# Designing a minibinder against an ArsR-family regulator

The target is an ArsR-family transcriptional regulator from Clostridiaceae: MLSVQNFLKLISDESRLRILMLLTETSLCVCELEGILNLSQPKVSKVLSKFRDLGLVTDHRKGKFIYYELHLTDPIQKSMIESLKGHIKDLPQLYSDYQRLALKDQFSTSCCNNIEKKGD

The starting binder has 83 residues: NIDDEILELIWELQYSFARYYYEIYDDDDDDDDEDEELEQKMSEFFNDLYRIIEEYDKYPEFAYLILRDLNELLDKFKEFIRN

Computed backbone of the complex, before any changes:
């Protein structure tokens, strides 16, 4: 179990917080996160690997890609994240990230769009 | 079947690229301490993988060539991490 102090240190990094906050909404692959956040694939992959080793995310295979989903079991961590979501409109970068995520089903990301996008 | 082998290699490469970069540069503070040369090389590995995936999507009938290309990429990566 990650301590409160270590969790706060972890998410004080802007890239880590942005990735974590998007995962509160849905599972995402590396190339979706890269496209939404405009972060390089290695940077996104490094953060996701750290989150997985800390037990904060799990992953699963879907089509050709690895998808990551948030796995917060600590009620204190959940409460901190819910507080940020409740004020998202006052957090310009995170709000912009959420707006871009809401449009992903309407546009194609070249890496991840093939089979899952057509899934009806 | 060959499509299952292709998918397994695509997944293995994604895990391997992500794991290697994280393990050799465990950044406890932020991402500002990244080695720019290493990040560029890892970007090239990711881009090569995505190019092969795109070719597979366009030309699934050439699955044996796709499998060969994925194995060559894995071999290149293994040689890179040895050095």
């Amino acid at each position: 179990m990650l301590s409160v102090q270590n969790f706060l240190k972890l998410i004080s990094d802007e890239s880590r917080l942005r990735i974590l906050m998007l995962l509160t909404e849905t599972s995402l692959c590396v190339c979706e996160l890269e496209g939404i956040l405009n972060l390089s694939q290695p940077k996104v992959s490094k953060v996701l690997s750290k989150f997985r080793d800390l037990g904060l995310v799990t992953d699963h295979r879907k089509g050709k890609f690895i998808y990551y989903e948030l796995h917060l079991t600590d009620p204190i961590q959940k409460s901190m994240i819910e507080s940020l979501k409740g004020h998202i409109k006052d957090l310009p970068q995170l709000y912009s990230d959420y707006q871009r995520l809401a449009l992903k089903d309407q546009f194609s990301t070249s890496c991840c769009n093939n089979i899952e996008k057509k899934g009806d | 079947n060959i499509d299952d082998e292709i998918l397994e290699l695509i997944w293995e490469l994604q895990y391997s690229f992500a794991r290697y970069y994280y393990e050799i540069y465990d950044d406890d503070d932020d991402d500002d301490d990244e080695d720019e040369e290493l990040e560029q090389k890892m970007s090239e590995f990711f881009n090569d993988l995505y190019r092969i995936i795109e070719e597979y999507d366009k030309y699934p009938e050439f699955a044996y060539l796709i499998l060969r290309d994925l194995n060559e990429l894995l071999d290149k990566f293994k040689e890179f991490i040895r050095n």

Two binder helices, joined by an acidic loop, form the interface. The first meets target Arg61, Lys64 and Ile66, then the helix bearing Ser45, Lys46 and Arg52. The second covers target Gln41, Pro42 and Phe65. All structures and binding effects here come from calculation, not experiment. Each mutant is compared with the baseline, the best design so far.

1. Are E8M and D27H bad news for binding? No, the prediction is about level. The binder's first helix loses Glu8's salt bridge to target Arg61, and its loop loses Asp27's contacts with target Arg16 and Lys46. These contacts seem dispensable, but the baseline stays.

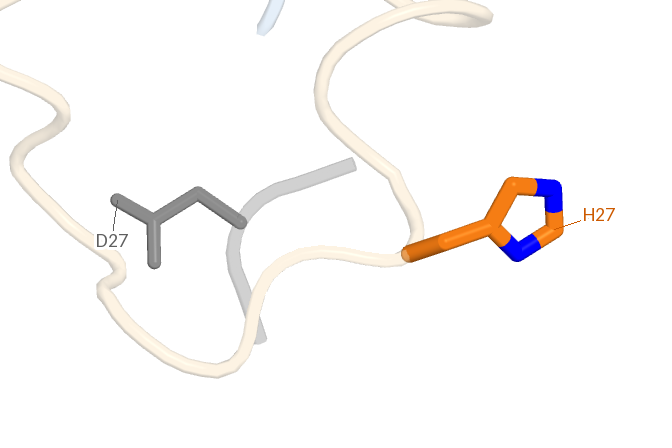
D27H, with the old binder overlaid on the new pose and no target residue near enough to draw; close-ups show old side chains gray, new ones orange and target residues blue. These views use one predicted model apiece and draw its polar contacts as dashes; the text counts only contacts that most of the models share.

2. Do D29P, E34D and D57Y reduce affinity? Yes, predicted affinity falls sharply. In the loop, Pro29 gains a backbone hydrogen bond to target Arg16, while position 34 stays unengaged. On the second helix, Tyr57 touches target Lys64 and Lys118 but forfeits Asp57's salt bridge to Lys64, a plausible cost.

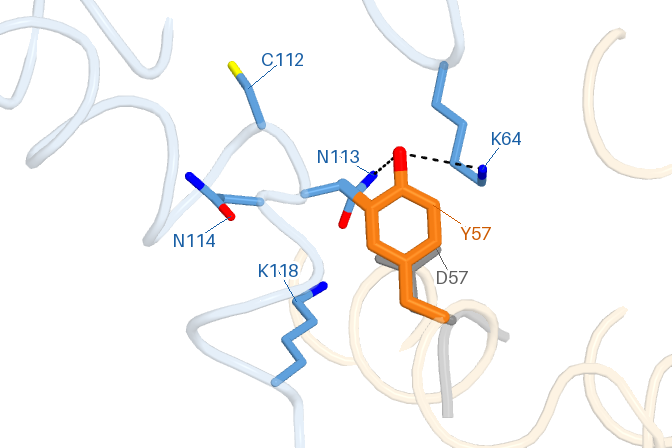
D57Y with target Lys64 and Lys118.

3. Are Q14T, D30E and M42I together beneficial, detrimental or neutral? Strongly detrimental, as modelled. Gln14, on the first helix, hydrogen-bonds to the target backbone at Lys64 and Ile66. The shorter threonine only rests against Ile66, which may explain the loss. Position 30 remains free, and position 42 still meets target Pro42.

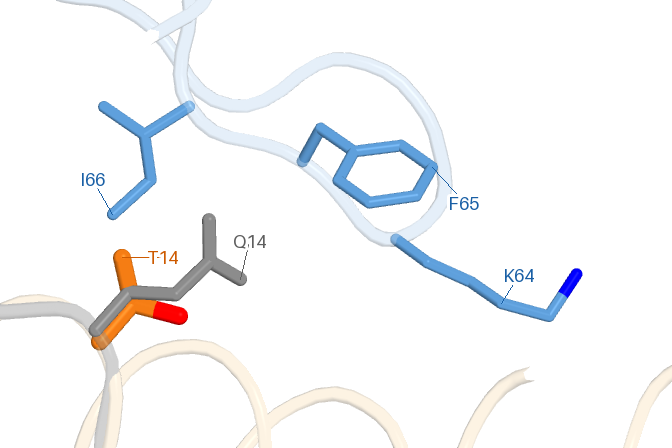
Q14T with target Lys64, Phe65 and Ile66.

4. May I ask whether D27Y, F46E and Y50E hurt binding? Yes, badly, by prediction. The second helix loses the rings covering target Gln41, Pro42 and Phe65. The pose shifts, with Glu46 hydrogen-bonding to target Ser45, Glu50 to Asn113 and Tyr27 to Lys50. These bonds apparently cannot replace the aromatic packing.

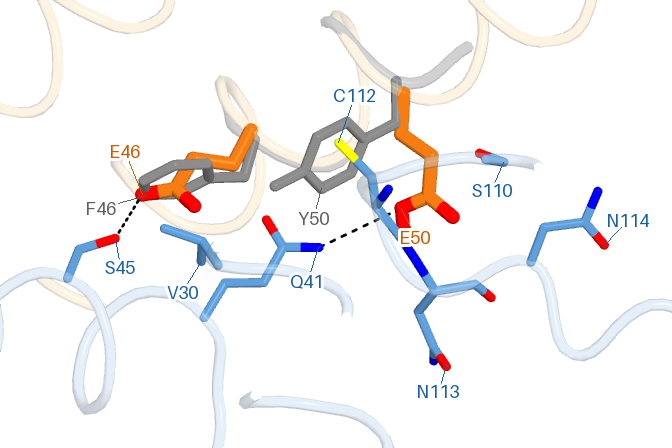
Y50E and F46E with target Gln41, Ser45, Cys112 and Asn113.

5. Is the W11E, Y15I mutant worse than the baseline? Yes, it is predicted to be much worse. Glu11 pairs with target Arg61 but loses tryptophan's hydrogen bond to the Gly63 backbone. Ile15 keeps target Ile66 but drops Asp59. Both rings and their hydrogen bonds go together, so neither change takes sole blame.

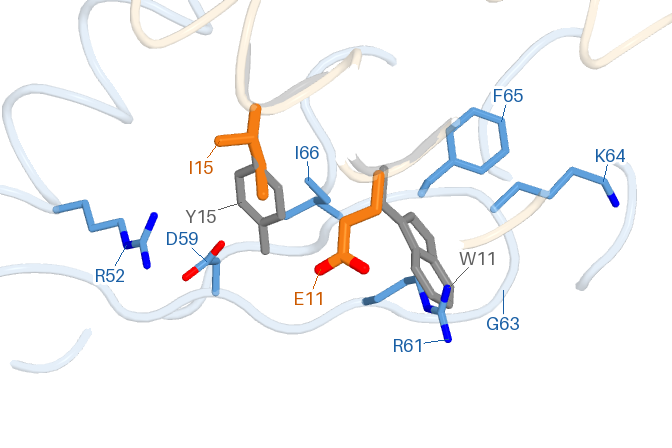
W11E and Y15I with target Asp59, Arg61, Gly63 and Ile66.

6. Are L7E and Y15F bad news? Yes, modelled binding suffers greatly. Leu7 lies along target Lys64, whereas glutamate only grazes Gly63. Phe15 keeps its packing but lacks the hydroxyl that bonds to target Asp59. Binder Gln14 also loses its bond to the target's Ile66 backbone, so the damage may be shared.

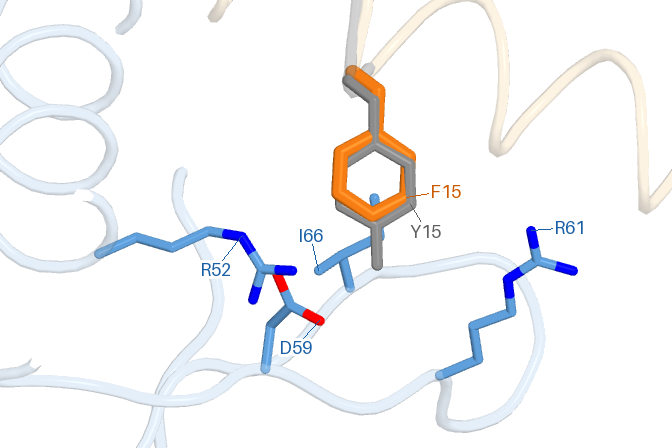
Y15F with target Asp59 and Ile66.

7. Do L7I and Y22E reduce affinity? Yes, computed affinity decreases. Ile7 still touches target Lys64. Tyr22, late in the first helix, spans target Lys46, Ser49, Lys50 and Asp53, while glutamate reaches only Ser49. Losing the ring's broad coverage is the likelier cause.

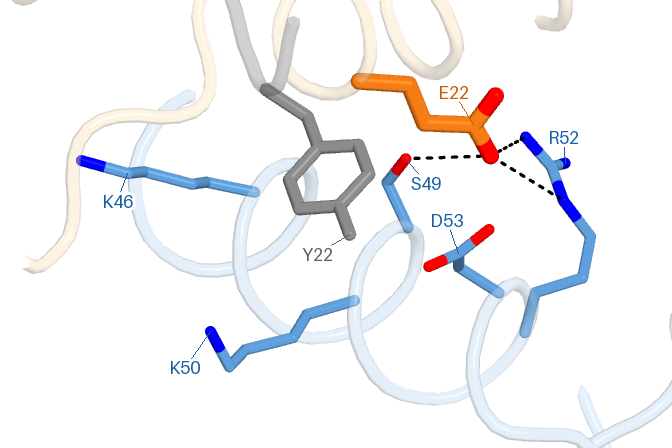
Y22E with target Lys46, Ser49, Lys50 and Asp53.

8. Which label fits L7F, Y22F and E39N? Strongly detrimental, in the prediction. The changes enlarge the residue beside target Lys64, remove Tyr22's hydroxyl, and neutralize the second-helix glutamate that bonds to target Ser40. The binder cannot be placed reliably, so contacts offer no explanation.

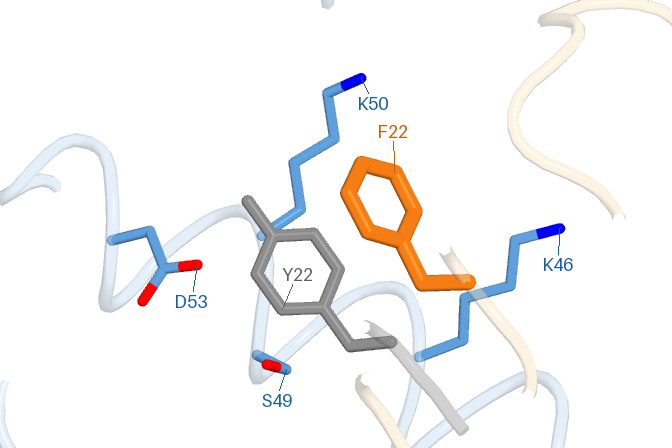
Y22F with target Lys46, Ser49, Lys50 and Asp53.

9. Might D27Y and D57Y be bad news? Yes, predicted binding is far weaker. Tyr27 keeps the backbone bond to target Arg16 and leans on Lys50. Tyr57 leaves target Lys64 for Lys118. Both mutants carrying D57Y fare poorly, suggesting that salt bridge matters, though neither isolates it.

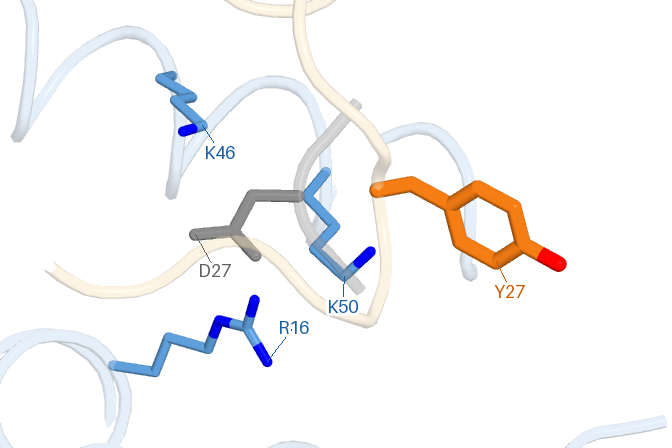
D27Y with target Arg16, Lys46 and Lys50.

10. Is the E39D, I53E mutant worse than the baseline? Yes, much worse, as computed. Asp39 still bonds to target Ser40 but leaves Pro42. Glu53, on the second helix, loses isoleucine's contact with target Phe65, as do binder Gln14 and Tyr50. A charge probably suits this nonpolar patch poorly.

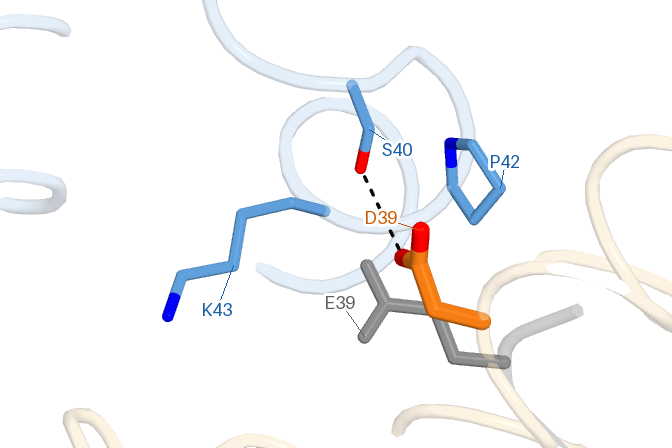
E39D with target Ser40 and Pro42.

11. Do D28N and D30G spell trouble? No, predicted binding hardly moves, and the baseline stays. These loop positions at most brush the target, near Arg16, before and after, so their charges seem to contribute little.

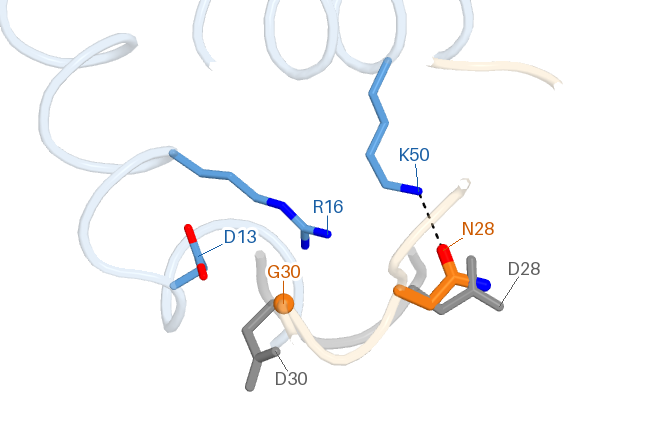
D28N and D30G with target Asp13, Arg16 and Lys50.

12. Do Q14M and Y50E reduce affinity? Yes, modelled affinity drops steeply. Met14 keeps contact with target Phe65 and Ile66 but cannot supply glutamine's hydrogen bonds. Glu50 bonds to target Gln41, yet abandons Phe65 and approaches the like-charged target Glu34. Either loss could matter.

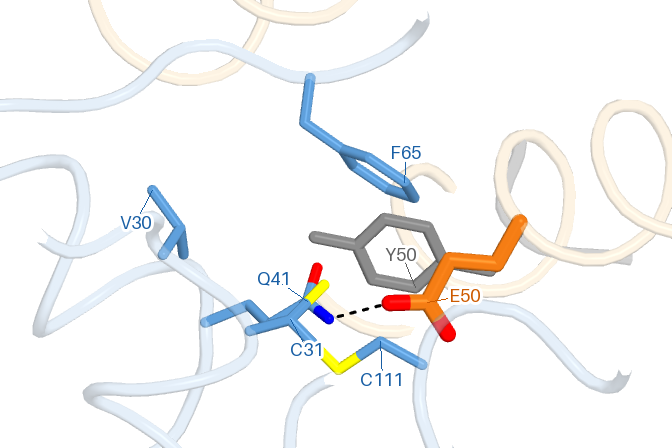
Y50E with target Cys31, Gln41, Phe65 and Cys111.

13. Are A18L and Y50F beneficial, detrimental or neutral? Neutral, by prediction, so neither is kept. On the first helix, Leu18 extends alanine's contact with target Ser45 to Leu48, Ser49 and Tyr68, without evident gain. Phe50 still covers target Gln41 and Phe65, suggesting the hydroxyl is optional.

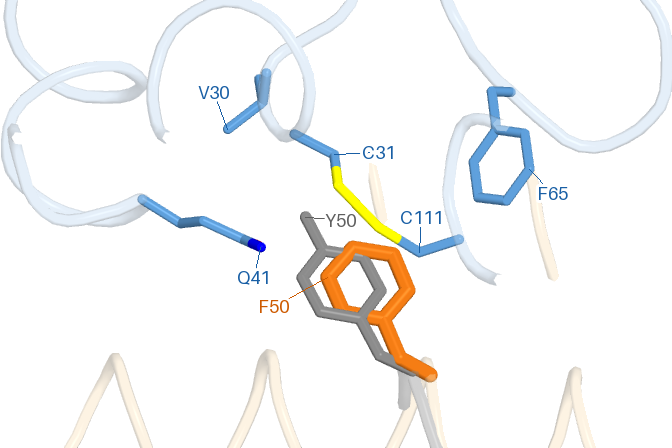
Y50F with target Gln41, Phe65 and Cys111.

14. May I ask whether R19D and Y21L hurt binding? No, predicted binding improves, and both enter the baseline. Arg19, on the first helix, sits near the like-charged target Arg52, whereas aspartate forms a salt bridge with it. Leu21 preserves tyrosine's contacts with target Pro42 and Lys46, so the charge reversal is the likelier source of the gain.

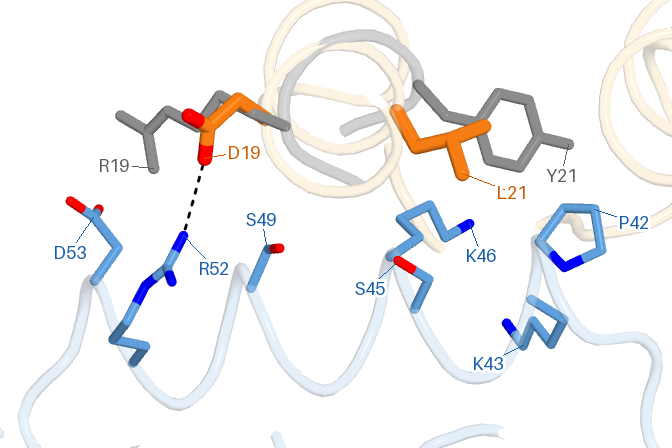
Y21L and R19D with target Pro42, Lys46 and Arg52.

15. Is the Y25I, Y50H mutant worse than the new baseline? No, it is modelled as about equivalent and is not kept. In the loop, Ile25 meets target Lys46 as tyrosine does. His50 retains target Gln41 and Phe65 and hydrogen-bonds to Gln41. Another ring apparently serves here too.

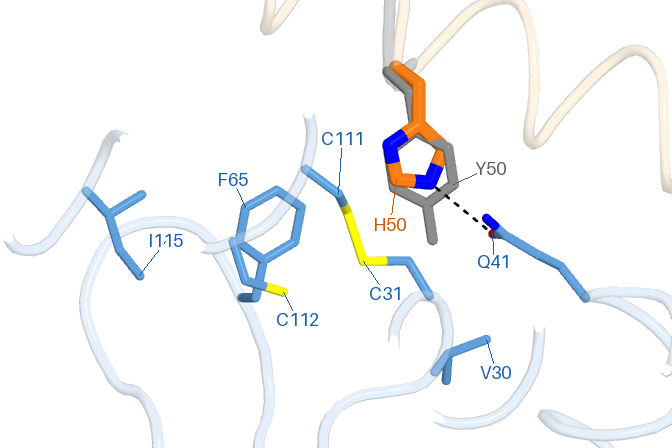
Y50H with target Gln41 and Phe65.

16. Are I10M and E34M bad news? No, good news: predicted binding rises, and both are kept. Met10, on the first helix, lies against target Lys64 as isoleucine does. Glu34 has no lasting contact, but methionine settles against target Pro42, Lys43 and Lys46. Proline's ring and the lysines' hydrocarbon stems offer nonpolar surface, which may explain the gain.

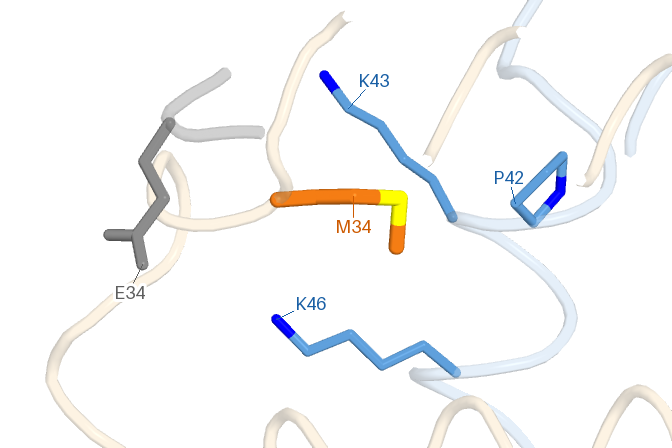
E34M with target Pro42, Lys43 and Lys46, the old binder overlaid on the new pose.

17. Do W11Y, A18G and Y25E reduce affinity? No, computed affinity increases, and all three are kept. Tyr11 preserves tryptophan's bond to the target's Gly63 backbone and its contacts with Arg61 and Ile66, trading Phe65 for Lys64. Gly18 adds a backbone bond to target Ser45, and neighboring binder Asp19 now bonds to target Ser49, perhaps because glycine allows a closer approach. Glu25 adds salt bridges to target Lys46 and Lys50. The credit cannot be divided.

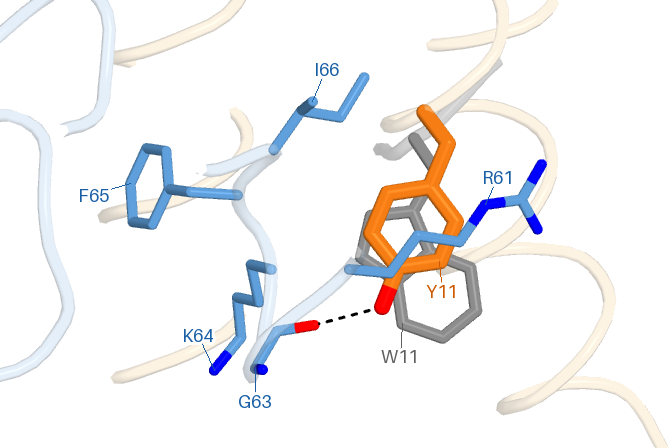
W11Y with target Arg61, Gly63, Lys64 and Ile66.

The best design carries I10M, W11Y, A18G, R19D, Y21L, Y25E and E34M, and is predicted to bind far better than the start: NIDDEILELMYELQYSFGDYLYEIEDDDDDDDDMDEELEQKMSEFFNDLYRIIEEYDKYPEFAYLILRDLNELLDKFKEFIRN

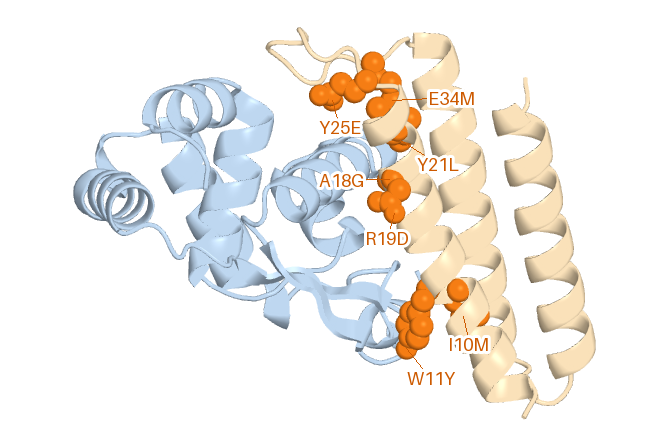
The final complex, with the target pale blue, the binder pale orange and side chains that differ from the start as orange spheres.

What does this target want? Since changes always come in groups, the lessons are inferences. On the binder's first helix, the predictions favor a hydrogen-bonding aromatic at 11, glutamine at 14 for the target backbone, tyrosine at 15 for target Asp59, and tyrosine at 22. They favor nonpolar residues at 7 and 10 along target Lys64, and at 21 and 34 against target Pro42 and Lys46. On the second helix, they favor rings at 46 and 50 and isoleucine at 53, covering target Gln41, Pro42 and Phe65.

Acidic residues are favored where they pair with a positive charge: binder 19 with target Arg52, 25 with Lys46 and Lys50, and 57 with Lys64. Binder positions 8, 18, 28 and 30 seem tolerant. The predictions argue against a positive charge at 19, against giving up the hydrogen bonds at 14 and 15, and against glutamate in place of the packing residues at 7, 11, 22, 46, 50 and 53, however basic the surrounding target surface is.